User: A lone histidine sits among the tyrosine-rich strands of this site on MORN repeat-containing protein 1. What does an antibody Fv need to fit there?
Target: MEVAKQNYYVGETSNQLRDGYGVYYYANRFFRYEGDWVKGKKHGHGKLLMKDGSYYEGEFKDGEIDGHGFRKWEATGDNYSGEFLKGEMHGHGVMNYADGSQYRGEFDHNQRHGTGVLTDRGGNEYEGAWYKNKKHGQGVQTFL
Starting Fv: VH: EVQLVESGGGLIQPGGSLRLSCAASGLFPFALKMSWVRQAPGKGLEWVSVIRLNKSAKYADSVKGRFTISRDNSKNTLYLQMNSLRAEDTAVYYCARVMIGDDSWGQGTLVTVSS VL: DIQMTQSPSSLSASVGDRVTITCQASQDIFYLLNWYQQKPGKAPKLLIYDADNLYTGVPSRFSGSGSGTDFTFTISSLQPEDIATYYCQQSILNQTTFGQGTRLEIK

Predicted complex (target, then binder):
Amino acid sequence: MEVAKQNYYVGETSNQLRDGYGVYYYANRFFRYEGDWVKGKKHGHGKLLMKDGSYYEGEFKDGEIDGHGFRKWEATGDNYSGEFLKGEMHGHGVMNYADGSQYRGEFDHNQRHGTGVLTDRGGNEYEGAWYKNKKHGQGVQTFL
Amino acid sequence: EVQLVESGGGLIQPGGSLRLSCAASGLFPFALKMSWVRQAPGKGLEWVSVIRLNKSAKYADSVKGRFTISRDNSKNTLYLQMNSLRAEDTAVYYCARVMIGDDSWGQGTLVTVSS
Amino acid sequence: DIQMTQSPSSLSASVGDRVTITCQASQDIFYLLNWYQQKPGKAPKLLIYDADNLYTGVPSRFSGSGSGTDFTFTISSLQPEDIATYYCQQSILNQTTFGQGTRLEIK
Repeated sequence: MEVAKQNYYVGETSNQLRDGYGVYYYANRFFRYEGDWVKGKKHGHGKLLMKDGSYYEGEFKDGEIDGHGFRKWEATGDNYSGEFLKGEMHGHGVMNYADGSQYRGEFDHNQRHGTGVLTDRGGNEYEGAWYKNKKHGQGVQTFL
Repeated sequence: EVQLVESGGGLIQPGGSLRLSCAASGLFPFALKMSWVRQAPGKGLEWVSVIRLNKSAKYADSVKGRFTISRDNSKNTLYLQMNSLRAEDTAVYYCARVMIGDDSWGQGTLVTVSS
Repeated sequence: DIQMTQSPSSLSASVGDRVTITCQASQDIFYLLNWYQQKPGKAPKLLIYDADNLYTGVPSRFSGSGSGTDFTFTISSLQPEDIATYYCQQSILNQTTFGQGTRLEIK
């Protein structure tokens, strides 16, 4: 029948490990990485392309998305620019939603959490506290 | 989305110098790798230079020693310093953000080297 | 340096025809080959990346195949708006090379 494509790496090595700059491609998936490597792990700056066309571009630490970066979700059309911790939105960032709304503020475990501003496509704003993606506690709603 | 705008093209005599700029804007305009690509009138695309985020750079043989690529990451701006210009450097110069599964191109800036 | 040789350099075909363009690399580039479309006065547009992946928003009549040194780009049913010059491009690490281009015209 068909022969499965093989994974491959084109790039720099040290002690038989990926180390420096290179591209890794999983032949049977749309999943690939171009960027920095340290001791066989993604580390430094890179771009990870996922099989649905989603991608992450930014910092990696010890093989994981960690630090400042940009993520595009192809299925929703949403994007996020900001801080990540171990693959999750965490810290300060900006989420642009496909419906034209934007959240700028704090995230925890991929959720709006802490203080942030949600602006809808019409310019109406909520500035205030957030808990697990929900408006919480005190805040100010401004209507345009 | 990232938008790229080139500037600095124009008419210059052989042996002259010119500096091109490319301003990047939009959400997360940083790019791991940025390039200059040129196209002489009626000719194909020719890669000129690439620079990585860590400022490591490579050049086409036709421009080595004459052109210098640089970037200012704080201003999200890419530069091409072109010295000792020759008639064969006449082209539209594009800046490009070309990576796996993504690319963005500016509209180009025309450089004409003529006596 | 990696050289990319494109064939043919120009091509004339009718609406509805299947169009095939080939690209040959001077050395193994695995799947790291892209296809671009360029219309006069415009910047190139990415159509196919990594030999066979359709870029977002590109019509399904466009496709690519190949690996190693030999690559093929296909338009399954030529449309009037496909008049353009087509380029293959390799982007292995510290070097980027375009093919010389294929000018496609409609009869």

Expert: All structures and binding effects here are computed, not measured. Numbering runs sequentially along each chain. That histidine, target H45, initially meets heavy-chain L32 and L53. Nearby, heavy-chain K33, R97 and D102 form salt bridges with target E34, E57 and K47, while the light chain covers target Y8, V10 and Y25.

User: What happens with heavy-chain L32->R plus light-chain D50->N and L93->F?

Expert: This mutant is far inferior by the score and has no reliable pose. Heavy-chain L32, in CDR-H1, originally rests against target Y21, H45 and G46, and light-chain D50 pairs with target R32. Crowding a charge into the first spot or losing that pairing could each hurt.

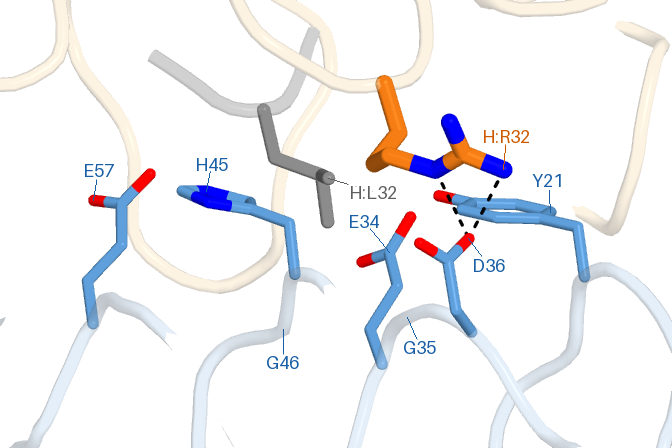
Heavy-chain L32->R near target Y21, H45 and E57, with the old side chain gray, the new orange and target residues blue. These views use one predicted model apiece and draw its polar contacts as dashes; the text goes by what most predictions agree on, which may be fewer bonds.

User: And heavy-chain L32->I and G101->A with light-chain D50->W?

Expert: The score is essentially unchanged, so the start remains the current lead. Isoleucine loses target Y21, alanine gains target L49, and tryptophan trades the salt bridge for packing against target V23, Y25 and R32. Gains and losses may cancel.

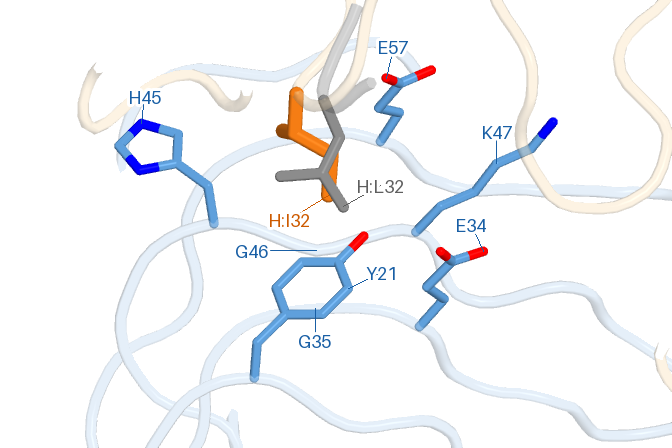
Heavy-chain L32->I beside target Y21, H45 and G46.

User: Heavy-chain L32->V with R97->P?

Expert: By the score it is far inferior, and no dependable pose emerges. Valine has less reach, while proline cannot keep the salt bridge to target E57 and may distort CDR-H3.

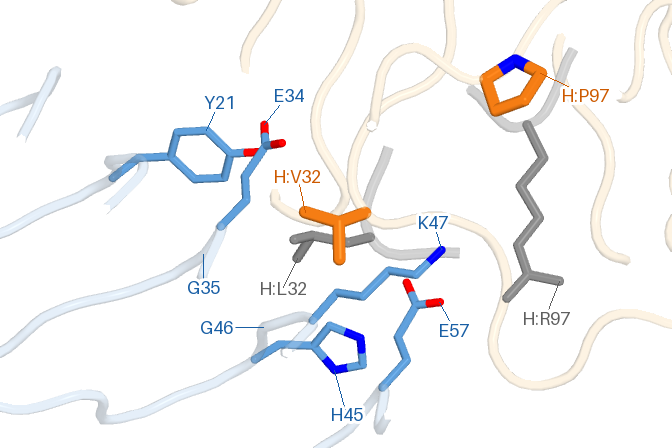
Heavy-chain L32->V and R97->P near target H45 and E57.

User: Heavy-chain L32->F with L53->W?

Expert: The pair is superior by the score and becomes the current lead. Phenylalanine keeps target Y21, H45 and the backbone hydrogen bond to E57, trading G46 for G35 and D36. Tryptophan, in CDR-H2, stays against H45. Flat rings plausibly suit this glycine-rich patch, though neither change is isolated. Heavy-chain D102 loses its salt bridge.

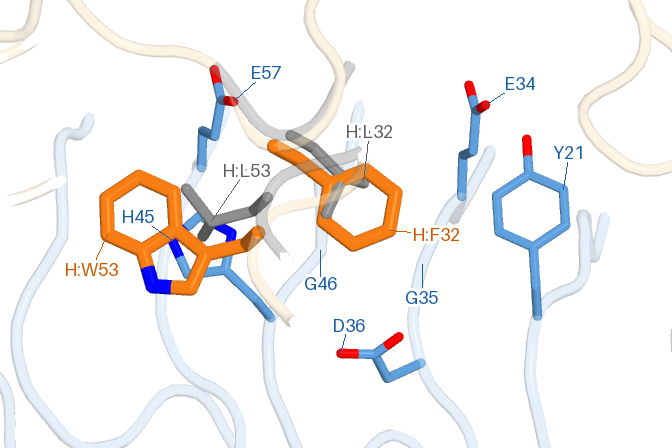
Heavy-chain L32->F and L53->W around target Y21, G35 and H45.

User: Heavy-chain G101->A with light-chain N53->G?

Expert: That is inferior by the score. Alanine, like glycine, only grazes target K47 and L49, and light-chain position 53 loses its faint touch on target R29. Neighbouring light-chain Y49 and D50 lose contacts too, perhaps because glycine loosens CDR-L2.

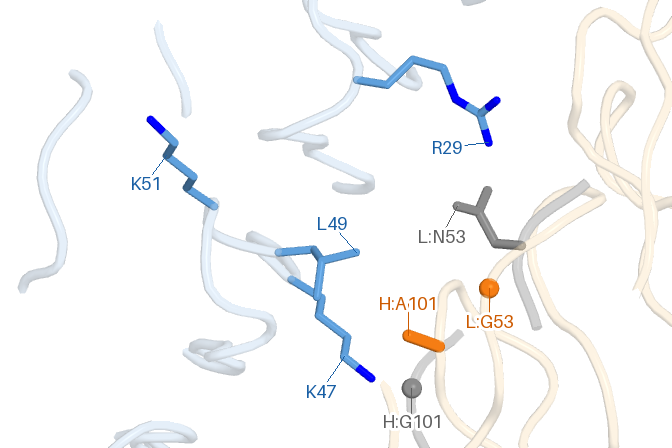
Heavy-chain G101->A and light-chain N53->G near target R29, K47 and L49.

User: Light-chain F30->M and Y31->D, in CDR-L1?

Expert: Together they are inferior by the score. Methionine keeps target Y8 and V10 but loses Y25. Aspartate swaps packing on target R29 for a salt bridge to R32, which apparently cannot compensate.

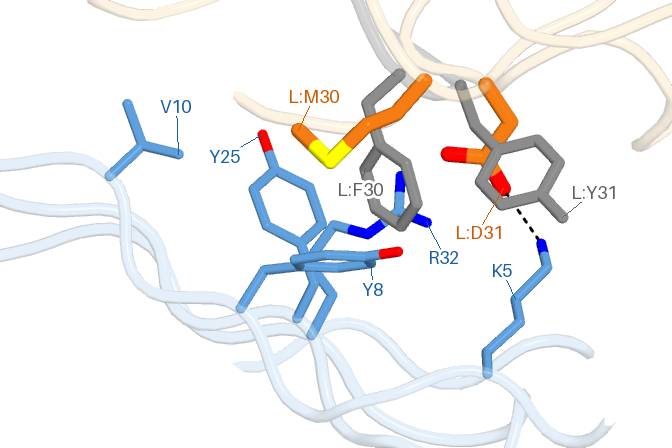
Light-chain F30->M and Y31->D near target Y8, Y25 and R32, with the old binder overlaid on the new pose.

User: Heavy-chain I100->Y alone?

Expert: The score marks it inferior. Isoleucine, in CDR-H3, lies against target R32 and L49. Tyrosine keeps both and adds hydrogen bonds to the target backbone, but light-chain F30 loses target V10 and Y25. The larger ring may shift the whole fit.

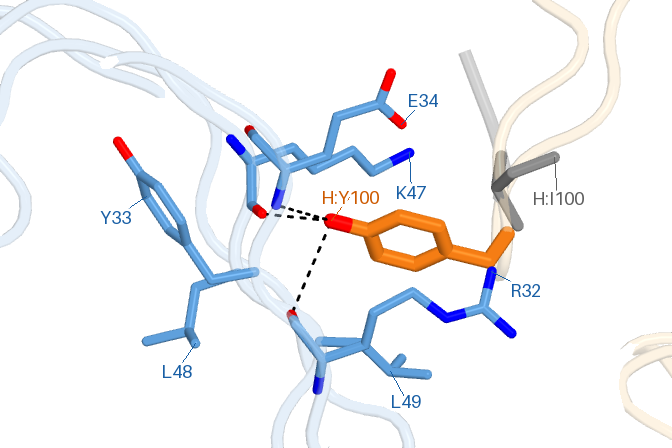
Heavy-chain I100->Y among target R32, E34, K47 and L49.

User: Heavy-chain W53->R and K55->G with light-chain N94->A?

Expert: This combination is inferior by the score. Arginine still meets target H45, position 55 has no stable contact either way, and alanine gives up target Y21. Heavy-chain F32 also loses its backbone hydrogen bond. The blame cannot be divided.

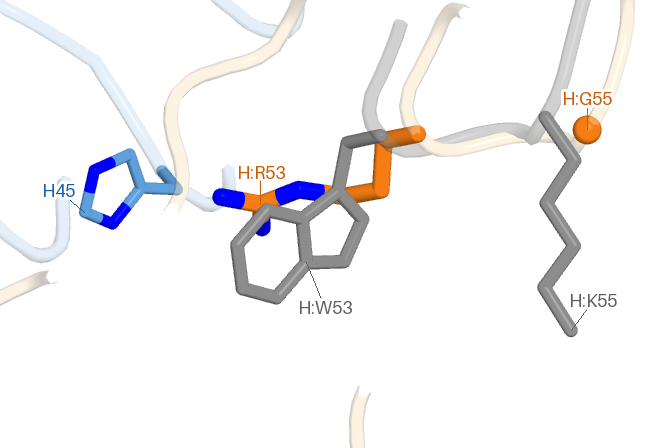
Heavy-chain W53->R and K55->G with target H45, the old binder overlaid on the new pose.

User: Light-chain N94->L?

Expert: Superior by the score, it becomes the current lead. Both residues touch target Y21 from CDR-L3, so contacts alone don't explain the gain. A nonpolar side chain probably suits that ring better than an amide.

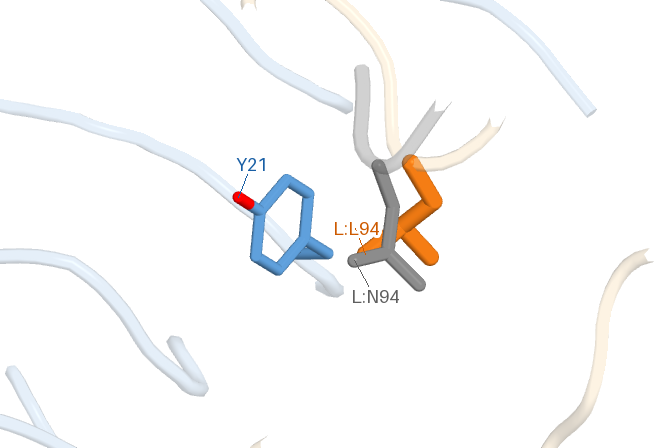
Light-chain N94->L against target Y21.

User: Light-chain L32->P?

Expert: Proline is inferior by the score. The contact moves from target V10 to Y25, while light-chain F30, D50 and I92 each lose some packing. A constrained backbone may misplace the surrounding loops.

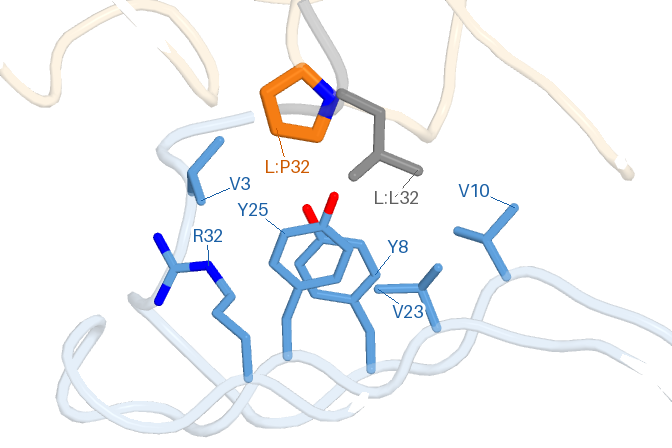
Light-chain L32->P near target V10 and Y25.

User: Heavy-chain M99->T with light-chain F30->Y and L32->G?

Expert: The trio is superior by the score and takes over as the current lead. Threonine adds a hydrogen bond to target K47, tyrosine meets target Y8 and Y25 instead of V10 and Y25, and glycine leaves V10, just brushing Y25. Heavy-chain F32 gains target E34, K47 and E57. Smaller side chains may allow closer seating, but the credit is shared.

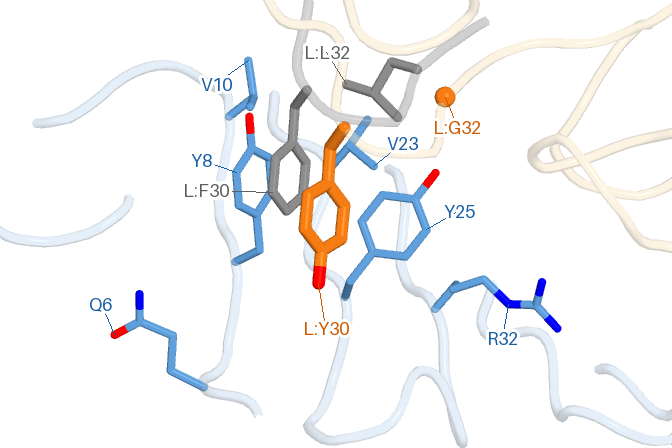
Light-chain F30->Y and L32->G near target Y8, V10 and Y25.

User: Heavy-chain F32->P?

Expert: By the score, this mutant is far inferior. Of phenylalanine's broad footprint only target G35 and G46 remain, and the backbone hydrogen bond to E57 disappears. Proline lacks both the reach and a backbone NH, which likely explains the drop.

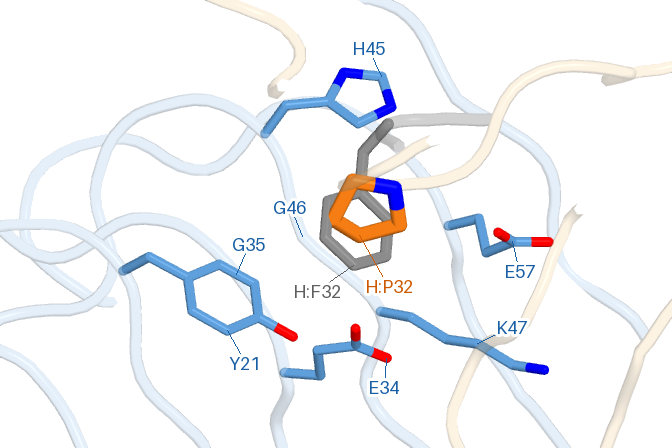
Heavy-chain F32->P near target G35, G46 and E57.

User: Heavy-chain F28->L with F32->W?

Expert: They come out inferior by the score. Leucine keeps target F70 but loses E57 and G69. Tryptophan retains most contacts except target K47, and heavy-chain I100 loses its backbone hydrogen bond to target E34. Either change could be responsible.

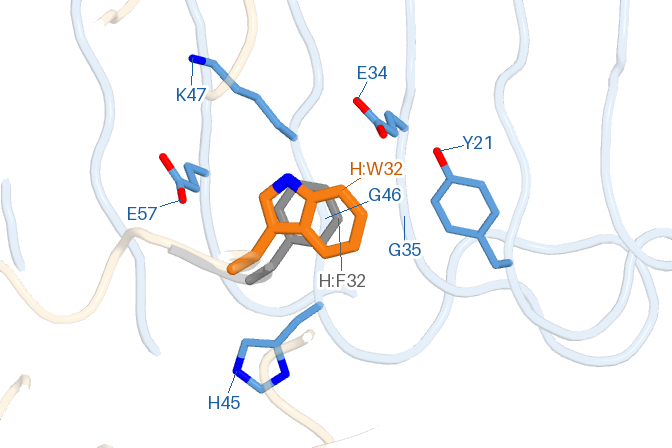
Heavy-chain F32->W among target Y21, H45 and K47.

User: Heavy-chain I100->V with light-chain D28->N and N53->E?

Expert: The score stays about level, so the current lead stands. Valine preserves isoleucine's packing and backbone hydrogen bonds, while both light-chain positions have at most glancing contacts before and after.

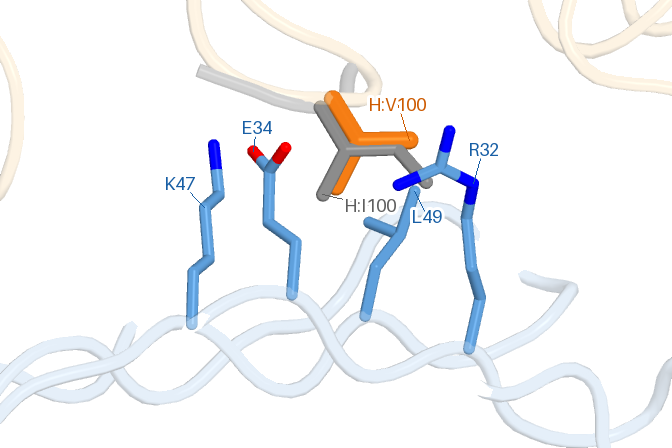
Heavy-chain I100->V among target R32, E34, K47 and L49.

User: Heavy-chain F32->Y?

Expert: Tyrosine proves inferior by the score. It gains a hydrogen bond to target D36 but loses packing on E34, G46, K47 and E57. Accommodating the hydroxyl seems to displace the ring.

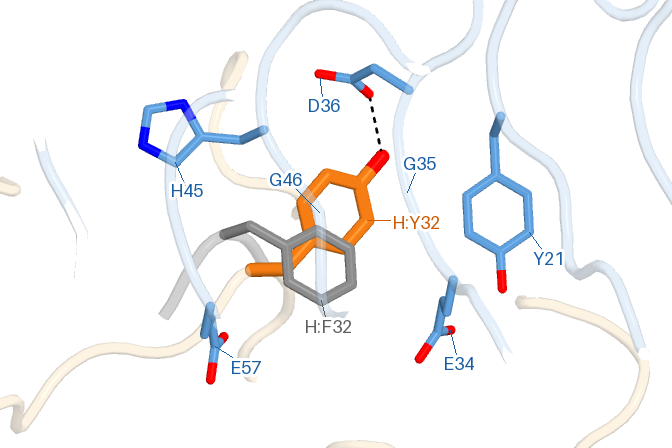
Heavy-chain F32->Y near target E34, D36 and H45.

User: Which design is best overall?

Expert: The one carrying heavy-chain L32->F, L53->W and M99->T with light-chain F30->Y, L32->G and N94->L. It is far superior to the start by the score, with a confidently predicted interface.
Final Fv: VH: EVQLVESGGGLIQPGGSLRLSCAASGLFPFAFKMSWVRQAPGKGLEWVSVIRWNKSAKYADSVKGRFTISRDNSKNTLYLQMNSLRAEDTAVYYCARVTIGDDSWGQGTLVTVSS VL: DIQMTQSPSSLSASVGDRVTITCQASQDIYYGLNWYQQKPGKAPKLLIYDADNLYTGVPSRFSGSGSGTDFTFTISSLQPEDIATYYCQQSILLQTTFGQGTRLEIK

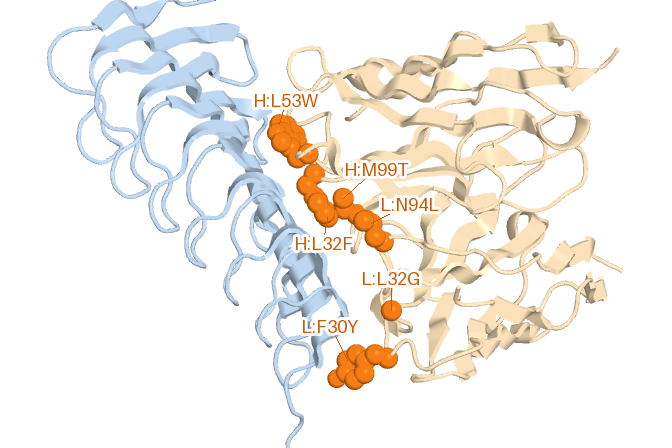
The final complex, with the target pale blue, the binder pale orange and changed side chains as orange spheres.

User: So what does this target want?

Expert: The predictions favor phenylalanine at heavy-chain 32, spread between target Y21, H45 and E57, flanked by heavy-chain F28 on target F70 and W53 on H45. Heavy-chain 100 suits a compact branched residue, with T99 bonding to target K47. In the light chain, they favor an aromatic at 30 against target Y8 and Y25, alongside G32, and leucine at 94 against target Y21. The best model also pairs heavy-chain K33, R52 and R97 with target E34, D36 and E57, and light-chain D50 and D52 with target R32 and R29. The predictions disfavor proline at position 32 of either chain, and tyrosine at heavy-chain 32 or 100, where added hydrogen bonds come with lost packing.